# Antibody side chains at the surface of a WWE domain-containing protein

## The sequences and the site

The target came from a WWE domain-containing protein of Bdelloidea and had this sequence: MAGESGQWFWNAAQNPFSPNTPAQWEPYSAQDNAKIEQSLKNKDTKAELASHHIFFKERMQVHKSDFQKQRPVKRDPPPPK

The starting binder was an antibody Fv: VH: QVQLQESGPGLVKPSETLSLTCTVSGFISRRDVIHWVRQAPGKGLEWLGVIIGSGPKEYNTPFTSRLTISVDTSKNQFSLKLSSVTAADTAVYYCARYFDKTKSHWGQGTLVTVSS VL: EIVLTQSPDFQSVTPKEKVTITCRASQSVGSYLHWYQQKPDQSPKLLIKHASTLESGIPSRFSGSGSGTDFTLTINSLEAEDAATYYCQQGYSLTATFGQGTKLEIK

Residues are numbered sequentially along each chain, with H: marking the heavy chain, L: the light chain and no prefix the target. All structures and binding effects described here were inferred by computation, and none was observed experimentally.

The site combined strand residues, including the hydrophobic F55, M60 and V62, with a loop bearing S65, F67 and Q68. In the starting model, CDR-H2 placed H:I52 against V62 and H:P56 against F55, E58 and M60, while H:E58 formed a salt bridge with K46. Along the loop, H:V33 met F67, H:Y98 met Q68 and L:Y32 met S65, with L:L94 touching both H53 and F67.

## The heavy-chain loops and CDR-L3

A variant combining P to I at position H:56 with Y to D at position H:98 ranked lower than the starting design and was set aside. The proline had rested on F55, E58 and M60, and the CDR-H3 tyrosine on Q68. The new complex could not be modelled reliably, so lost ring packing was only a possible explanation.

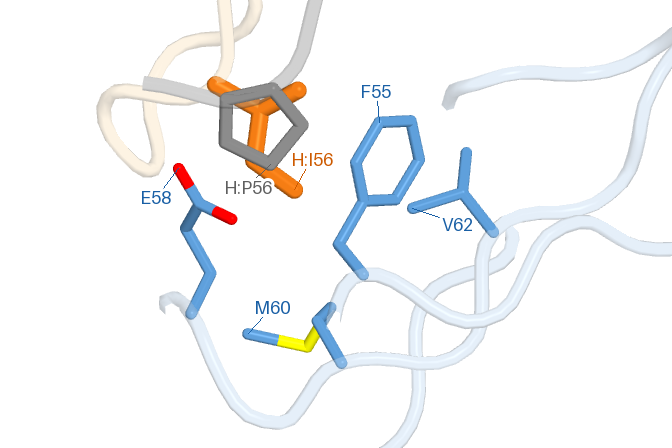
P to I at position H:56, with the old side chain in gray, the new one in orange and target residues F55, E58, M60 and V62 in blue. Each close-up shows one of several predicted models, with close polar atoms joined by dashes; the text counts only contacts that most of the models share.

With R to P at position H:30 and T to P at position L:95, the antibody was predicted to bind more tightly and became the best design so far. Neither position held a steady target contact before or after. Elsewhere, H:D32 gained a hydrogen bond to Q68, H:H35 met F67 and H:I52 reached F55, while L:L94 left F67. Proline restricts the backbone, so either edit may have acted through loop shape.

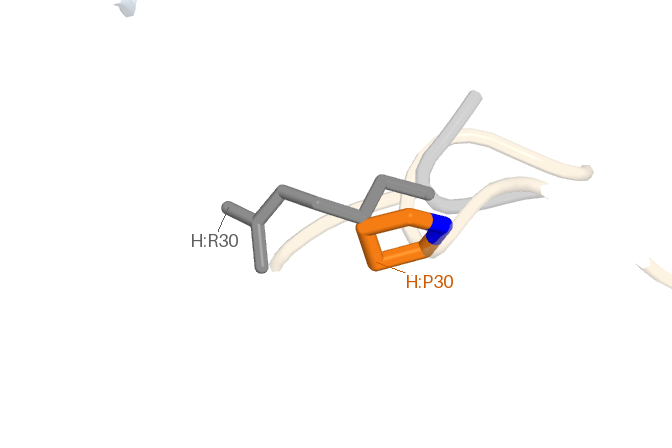
R to P at position H:30, with the old binder laid onto the new pose and no target residue near enough to draw.

The single edit G to S at position H:53 scored above that design and was carried forward with both prolines. The glycine had grazed Q70, whereas the serine made no lasting contact. The pose shifted: H:V33 reached Q68, and hydrogen bonds joined H:E58 to H53 and the L:Y92 backbone to S65, while the contacts just gained by H:D32, H:H35 and H:I52 disappeared. The benefit was probably indirect, perhaps arising from a less flexible CDR-H2.

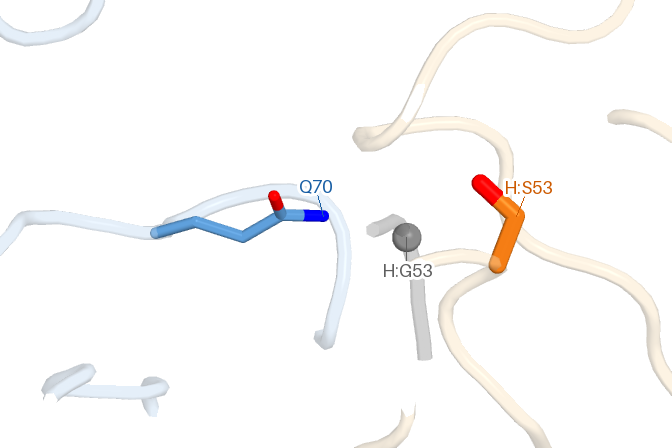
G to S at position H:53, shown with target residue Q70.

## CDR-H2, CDR-H1 and the surface from F55 to F67

Pairing S to Y at position H:54 with P to Y at position H:56 made the modelled interaction much weaker, and neither edit was kept. The serine had only brushed E58 and M60, beside the proline's seat on F55, E58 and M60. No dependable pose emerged, although two bulky aromatic rings may have been too much for this stretch of CDR-H2.

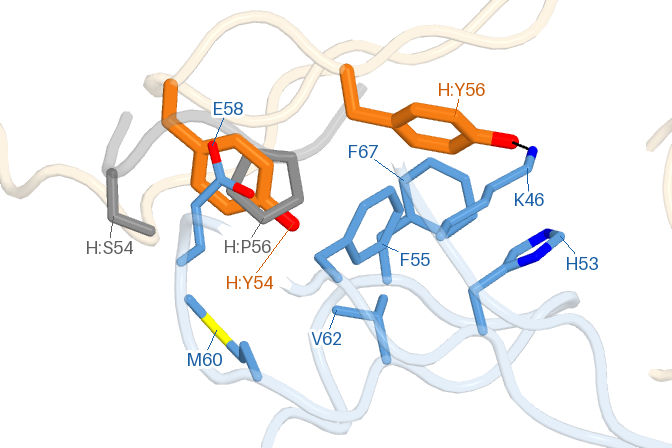
S to Y at position H:54 and P to Y at position H:56, with target residues including F55, E58 and M60.

On its own, V to H at position H:33 underperformed the best design so far in silico. Valine had touched F67 and Q68, but histidine retained only F67. In the shifted pose, H:R31 and H:S54 gained hydrogen bonds to Q70, yet H:I52 left Q70, H:E58 lost its bond to H53 and H:K101 lost a salt bridge with D66. The larger, more polar ring seemed to fit only by displacing other parts of the interface.

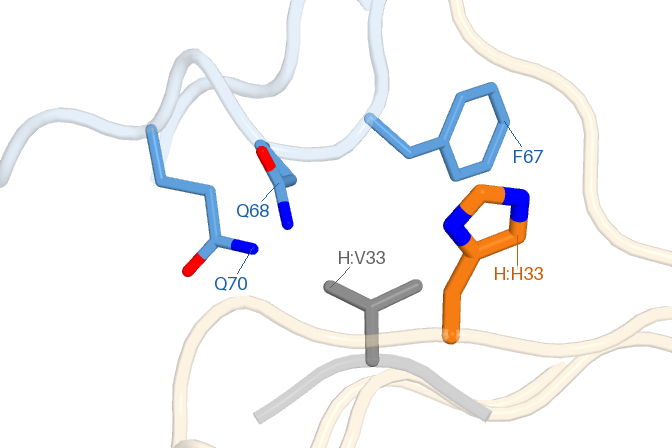
V to H at position H:33, beside target residues F67, Q68 and Q70.

The variant carrying V to L at position H:33 and I to P at position H:52 ranked far lower. The valine had lain against F67 and Q68, and the isoleucine against V62, F67 and Q70. Both edits plausibly disturbed the nonpolar packing around F67, but the model was too uncertain to show what replaced it.

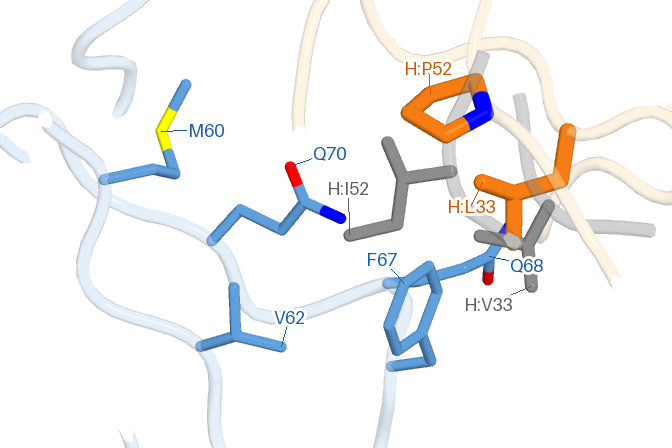
V to L at position H:33 and I to P at position H:52, with target residues M60, V62, F67, Q68 and Q70.

## Charged residues around the hydrophobic patch

After V to Y at position H:50 and K to R at position H:101, the binder was predicted to bind much more weakly. It adopted a different pose, in which H:50 exchanged F67 for V62 and H:101 gave up its D66 salt bridge to lie against N15. Keeping the positive charge thus did not preserve the pairing, although the bulky tyrosine may have driven the rearrangement.

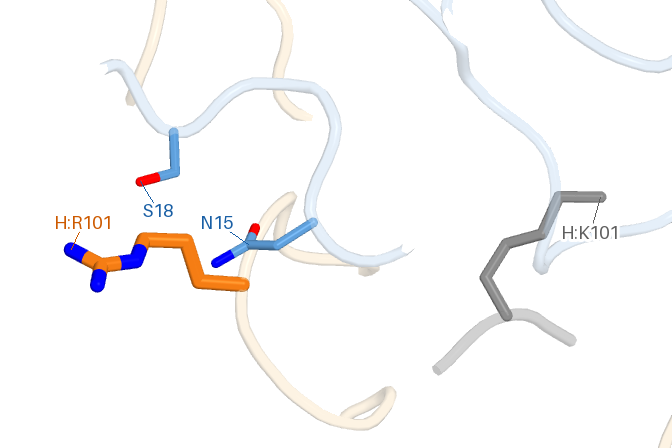
K to R at position H:101 near target residues N15 and S18, with the old binder laid onto the new pose.

Together, R to T at position H:31 and E to A at position H:58 scored far below the best design so far. The arginine had leaned on F17 and Q70; in a different pose, threonine retained the backbone hydrogen bond to Q70 but faced F55, E58 and V62. Alanine could not reproduce the glutamate's hydrogen bond to H53 and scarcely reached F67. One or both long side chains may have helped to orient the antibody.

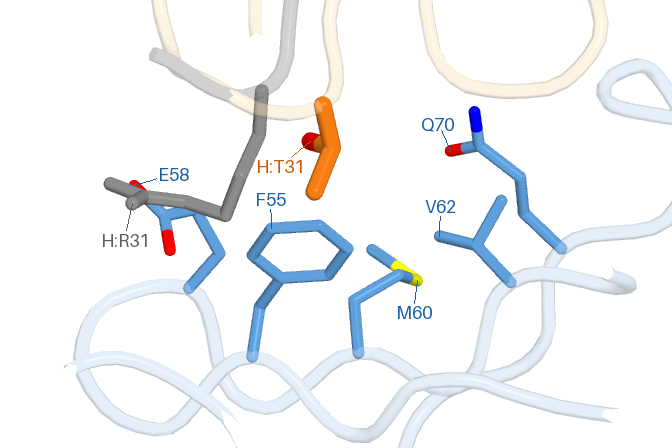
R to T at position H:31 with target residues F55, E58, M60, V62 and Q70, the old binder being overlaid on the new pose.

A variant with P to Y at position H:56 and E to D at position H:58 underperformed by a wide margin in silico. Tyrosine kept F55 and E58 but lost M60, and the shorter acid traded H53 and F67 for a salt bridge with K46. As the pose shifted, H:I52 moved from V62 to M60 and L:Y92 lost its backbone bond to S65. The new charge pair apparently could not offset these changes.

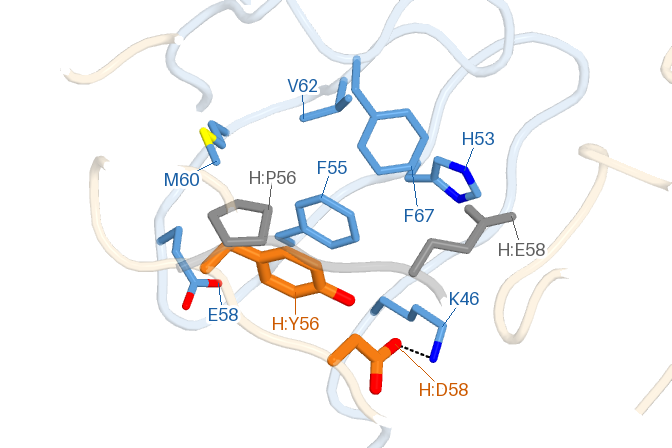
P to Y at position H:56 and E to D at position H:58, with target residues including K46, H53, F55 and M60.

## Packing along the target's loop and strands

Combining V to L at position H:33 with Y to N at position H:98 left the modelled interaction much weaker. Leucine held F67 but not Q68, while asparagine formed a hydrogen bond to Q68, which the tyrosine had only skimmed. H:E58 also lost its bond to H53. The resemblance to the histidine variant suggested limited room at H:33, though the two edits could not be separated.

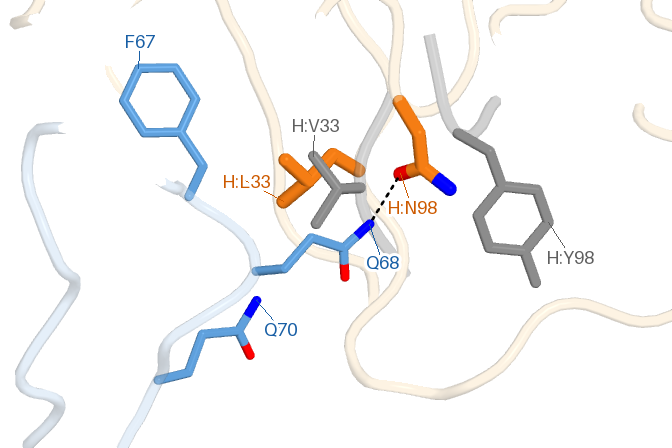
V to L at position H:33 and Y to N at position H:98, beside target residues F67, Q68 and Q70.

With P to Y at position H:56 and S to L at position L:93, the design ranked far lower. Tyrosine again failed to reach M60, and L:93 exchanged a faint contact with S65 for packing against E48. The accompanying shift separated H:I52 from Q70, H:E58 from H53 and H:K101 from D66, consistent with a large ring fitting the proline's place poorly.

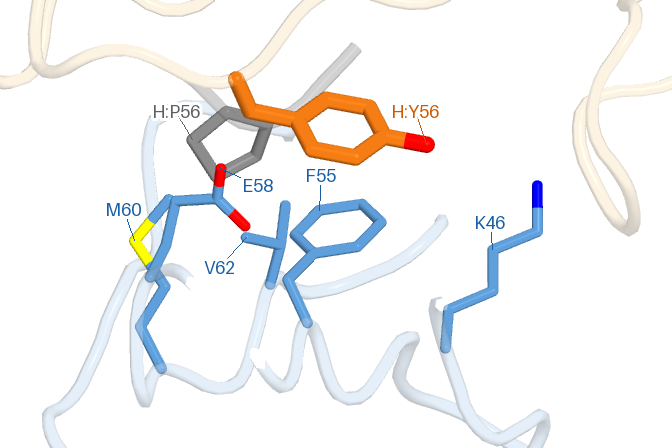
P to Y at position H:56, with target residues K46, F55, E58, M60 and V62.

The edits I to V at position H:52 and S to D at position H:54 gave a variant that scored far below the best design so far. Valine, shorter by one carbon, retained F67 and Q70 but lost V62. Aspartate lay against M60, where serine had lightly touched E58 and M60. Reduced packing and a negative charge beside nonpolar and acidic residues were both plausible costs.

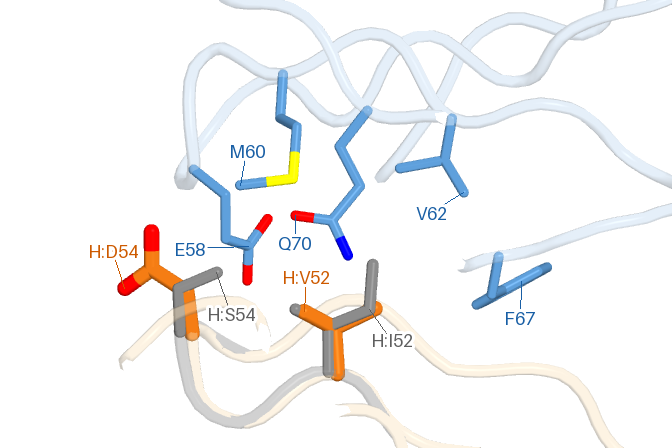
I to V at position H:52 and S to D at position H:54, with target residues E58, M60, V62, F67 and Q70.

An antibody bearing R to P at position H:31 and Y to L at position L:92 was predicted to bind far more weakly. The arginine had contacted F17 and Q70, and the two positions had made backbone hydrogen bonds to Q70 and S65, respectively. Proline may have distorted CDR-H1, but without a trustworthy pose the cause remained open.

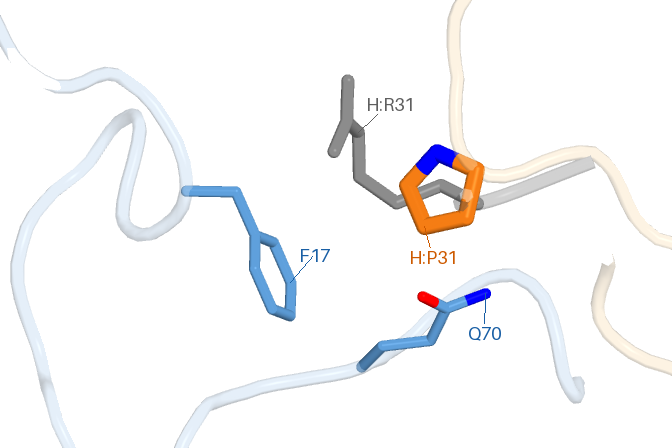
R to P at position H:31, beside target residues F17 and Q70.

Introducing V to I at position H:33 with I to T at position H:52 made the modelled interaction much weaker. The original pair had covered V62, F67, Q68 and Q70, and their replacements could not be placed with confidence. All these side chains are beta-branched, which suggested that size or polarity mattered beyond branching alone.

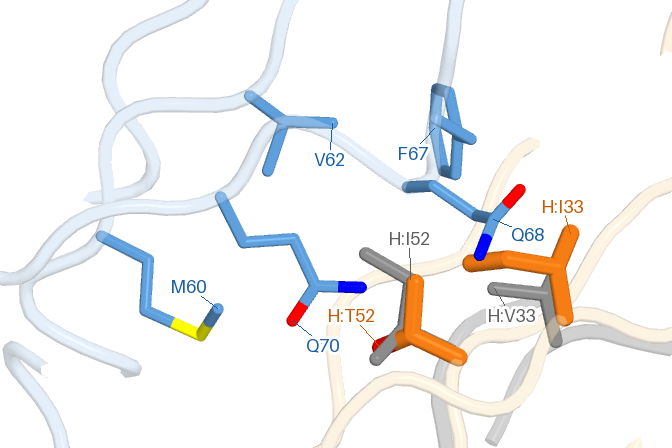
V to I at position H:33 and I to T at position H:52, with target residues M60, V62, F67, Q68 and Q70.

## CDR-H2 and CDR-H3

The combination of K to F at position H:57 and K to L at position H:103 outperformed the best design so far in silico, and both edits were retained. Phenylalanine, like the lysine, only grazed F55 and F67, and it also brushed K46. H:103 had no steady target contact in either form. Nearby in CDR-H3, however, H:Y98 gained packing and a hydrogen bond with D66, and H:D100 gained a backbone hydrogen bond to Q68.

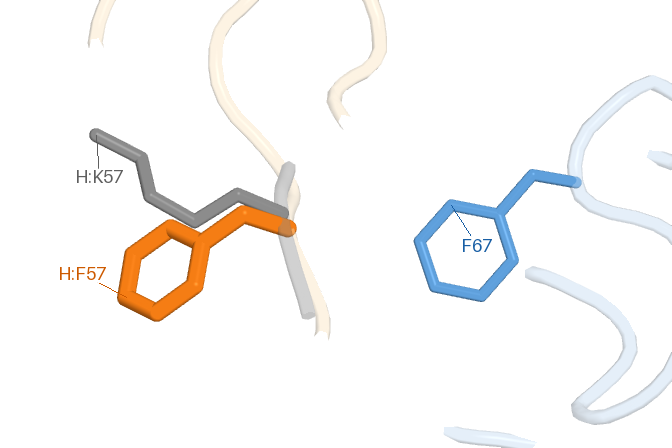
K to F at position H:57, shown with target residue F67.

The reverse edit, F to K at position H:57, ranked about level with that design, so phenylalanine stayed. Either residue made only glancing contact with K46, F55 and F67. This pointed to H:L103 as the likelier source of the preceding gain, perhaps through the conformation of CDR-H3.

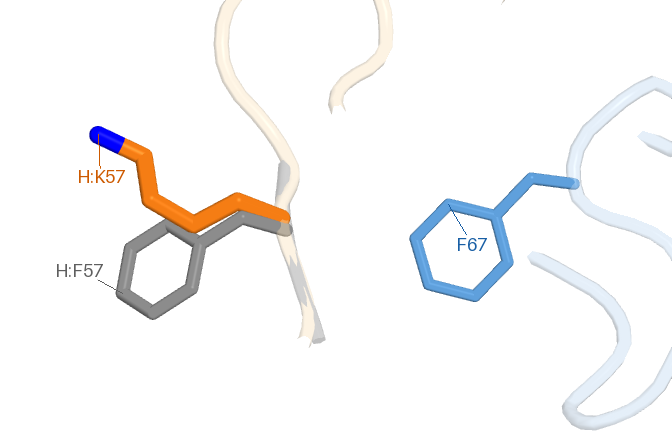
F to K at position H:57, shown with target residue F67.

A variant joining P to V at position H:56 with Y to D at position H:98 scored far below the best design so far. It removed the proline from F55, E58 and M60 and the tyrosine from D66 and Q68, and yielded no reliable pose. Lost packing or repulsion between the new aspartate and D66 could have contributed.

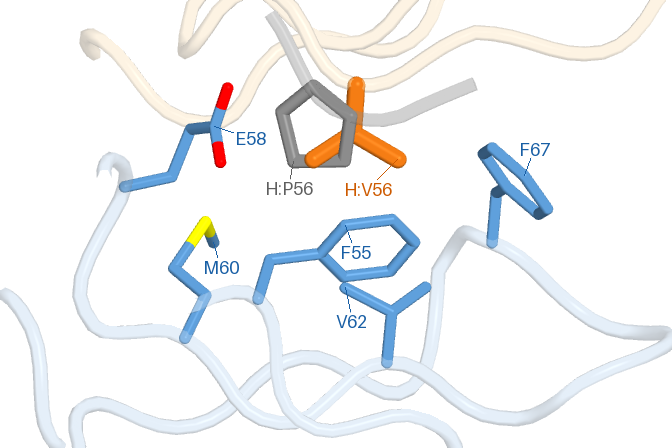
P to V at position H:56, with target residues F55, E58, M60, V62 and F67.

## The interface as a whole

The best design overall carried H:P30, H:S53, H:F57, H:L103 and L:P95. It ranked far higher than the start, and its interface was predicted with confidence.

Its sequence was: VH: QVQLQESGPGLVKPSETLSLTCTVSGFISPRDVIHWVRQAPGKGLEWLGVIISSGPFEYNTPFTSRLTISVDTSKNQFSLKLSSVTAADTAVYYCARYFDKTLSHWGQGTLVTVSS VL: EIVLTQSPDFQSVTPKEKVTITCRASQSVGSYLHWYQQKPDQSPKLLIKHASTLESGIPSRFSGSGSGTDFTLTINSLEAEDAATYYCQQGYSLPATFGQGTKLEIK

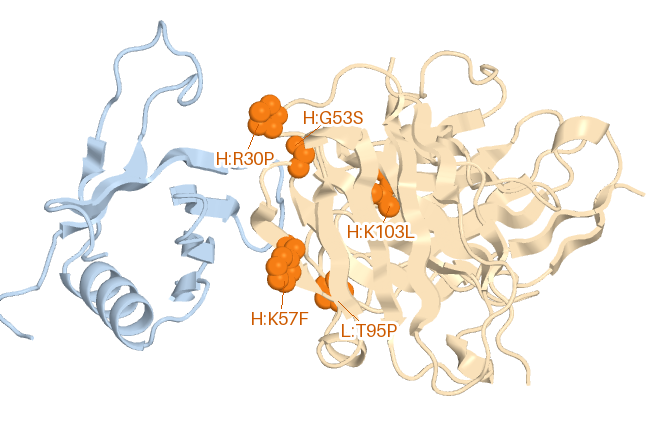
The final complex, with the target in pale blue, the binder in pale orange and side chains that differ from the start as orange spheres.

The predictions favored a closely fitted nonpolar core: small valines at H:33 and H:50 against F67, an isoleucine at H:52 long enough to span V62, F67 and Q70, and a compact proline at H:56 over F55, E58 and M60. Around it, they favored a long arginine at H:31 along F17 and Q70, a glutamate at H:58 paired with K46, and a hydrogen-bonding tyrosine at H:98 and a lysine at H:101 engaging D66, although that lysine also lay near the like-charged K69. The H:D100 backbone bonded to Q68, and L:L94 covered S65 and F67.

The models disfavored extra bulk at H:33 or H:50, smaller or polar residues at H:52, replacement of H:P56, and shorter side chains at H:31, H:58 and H:98. Of these, only histidine at H:33 was tested alone, so the other cautions rested on paired edits. Predicted gains came from leaving the core residues intact and editing positions with little or no target contact, probably by shaping the loops that presented the core.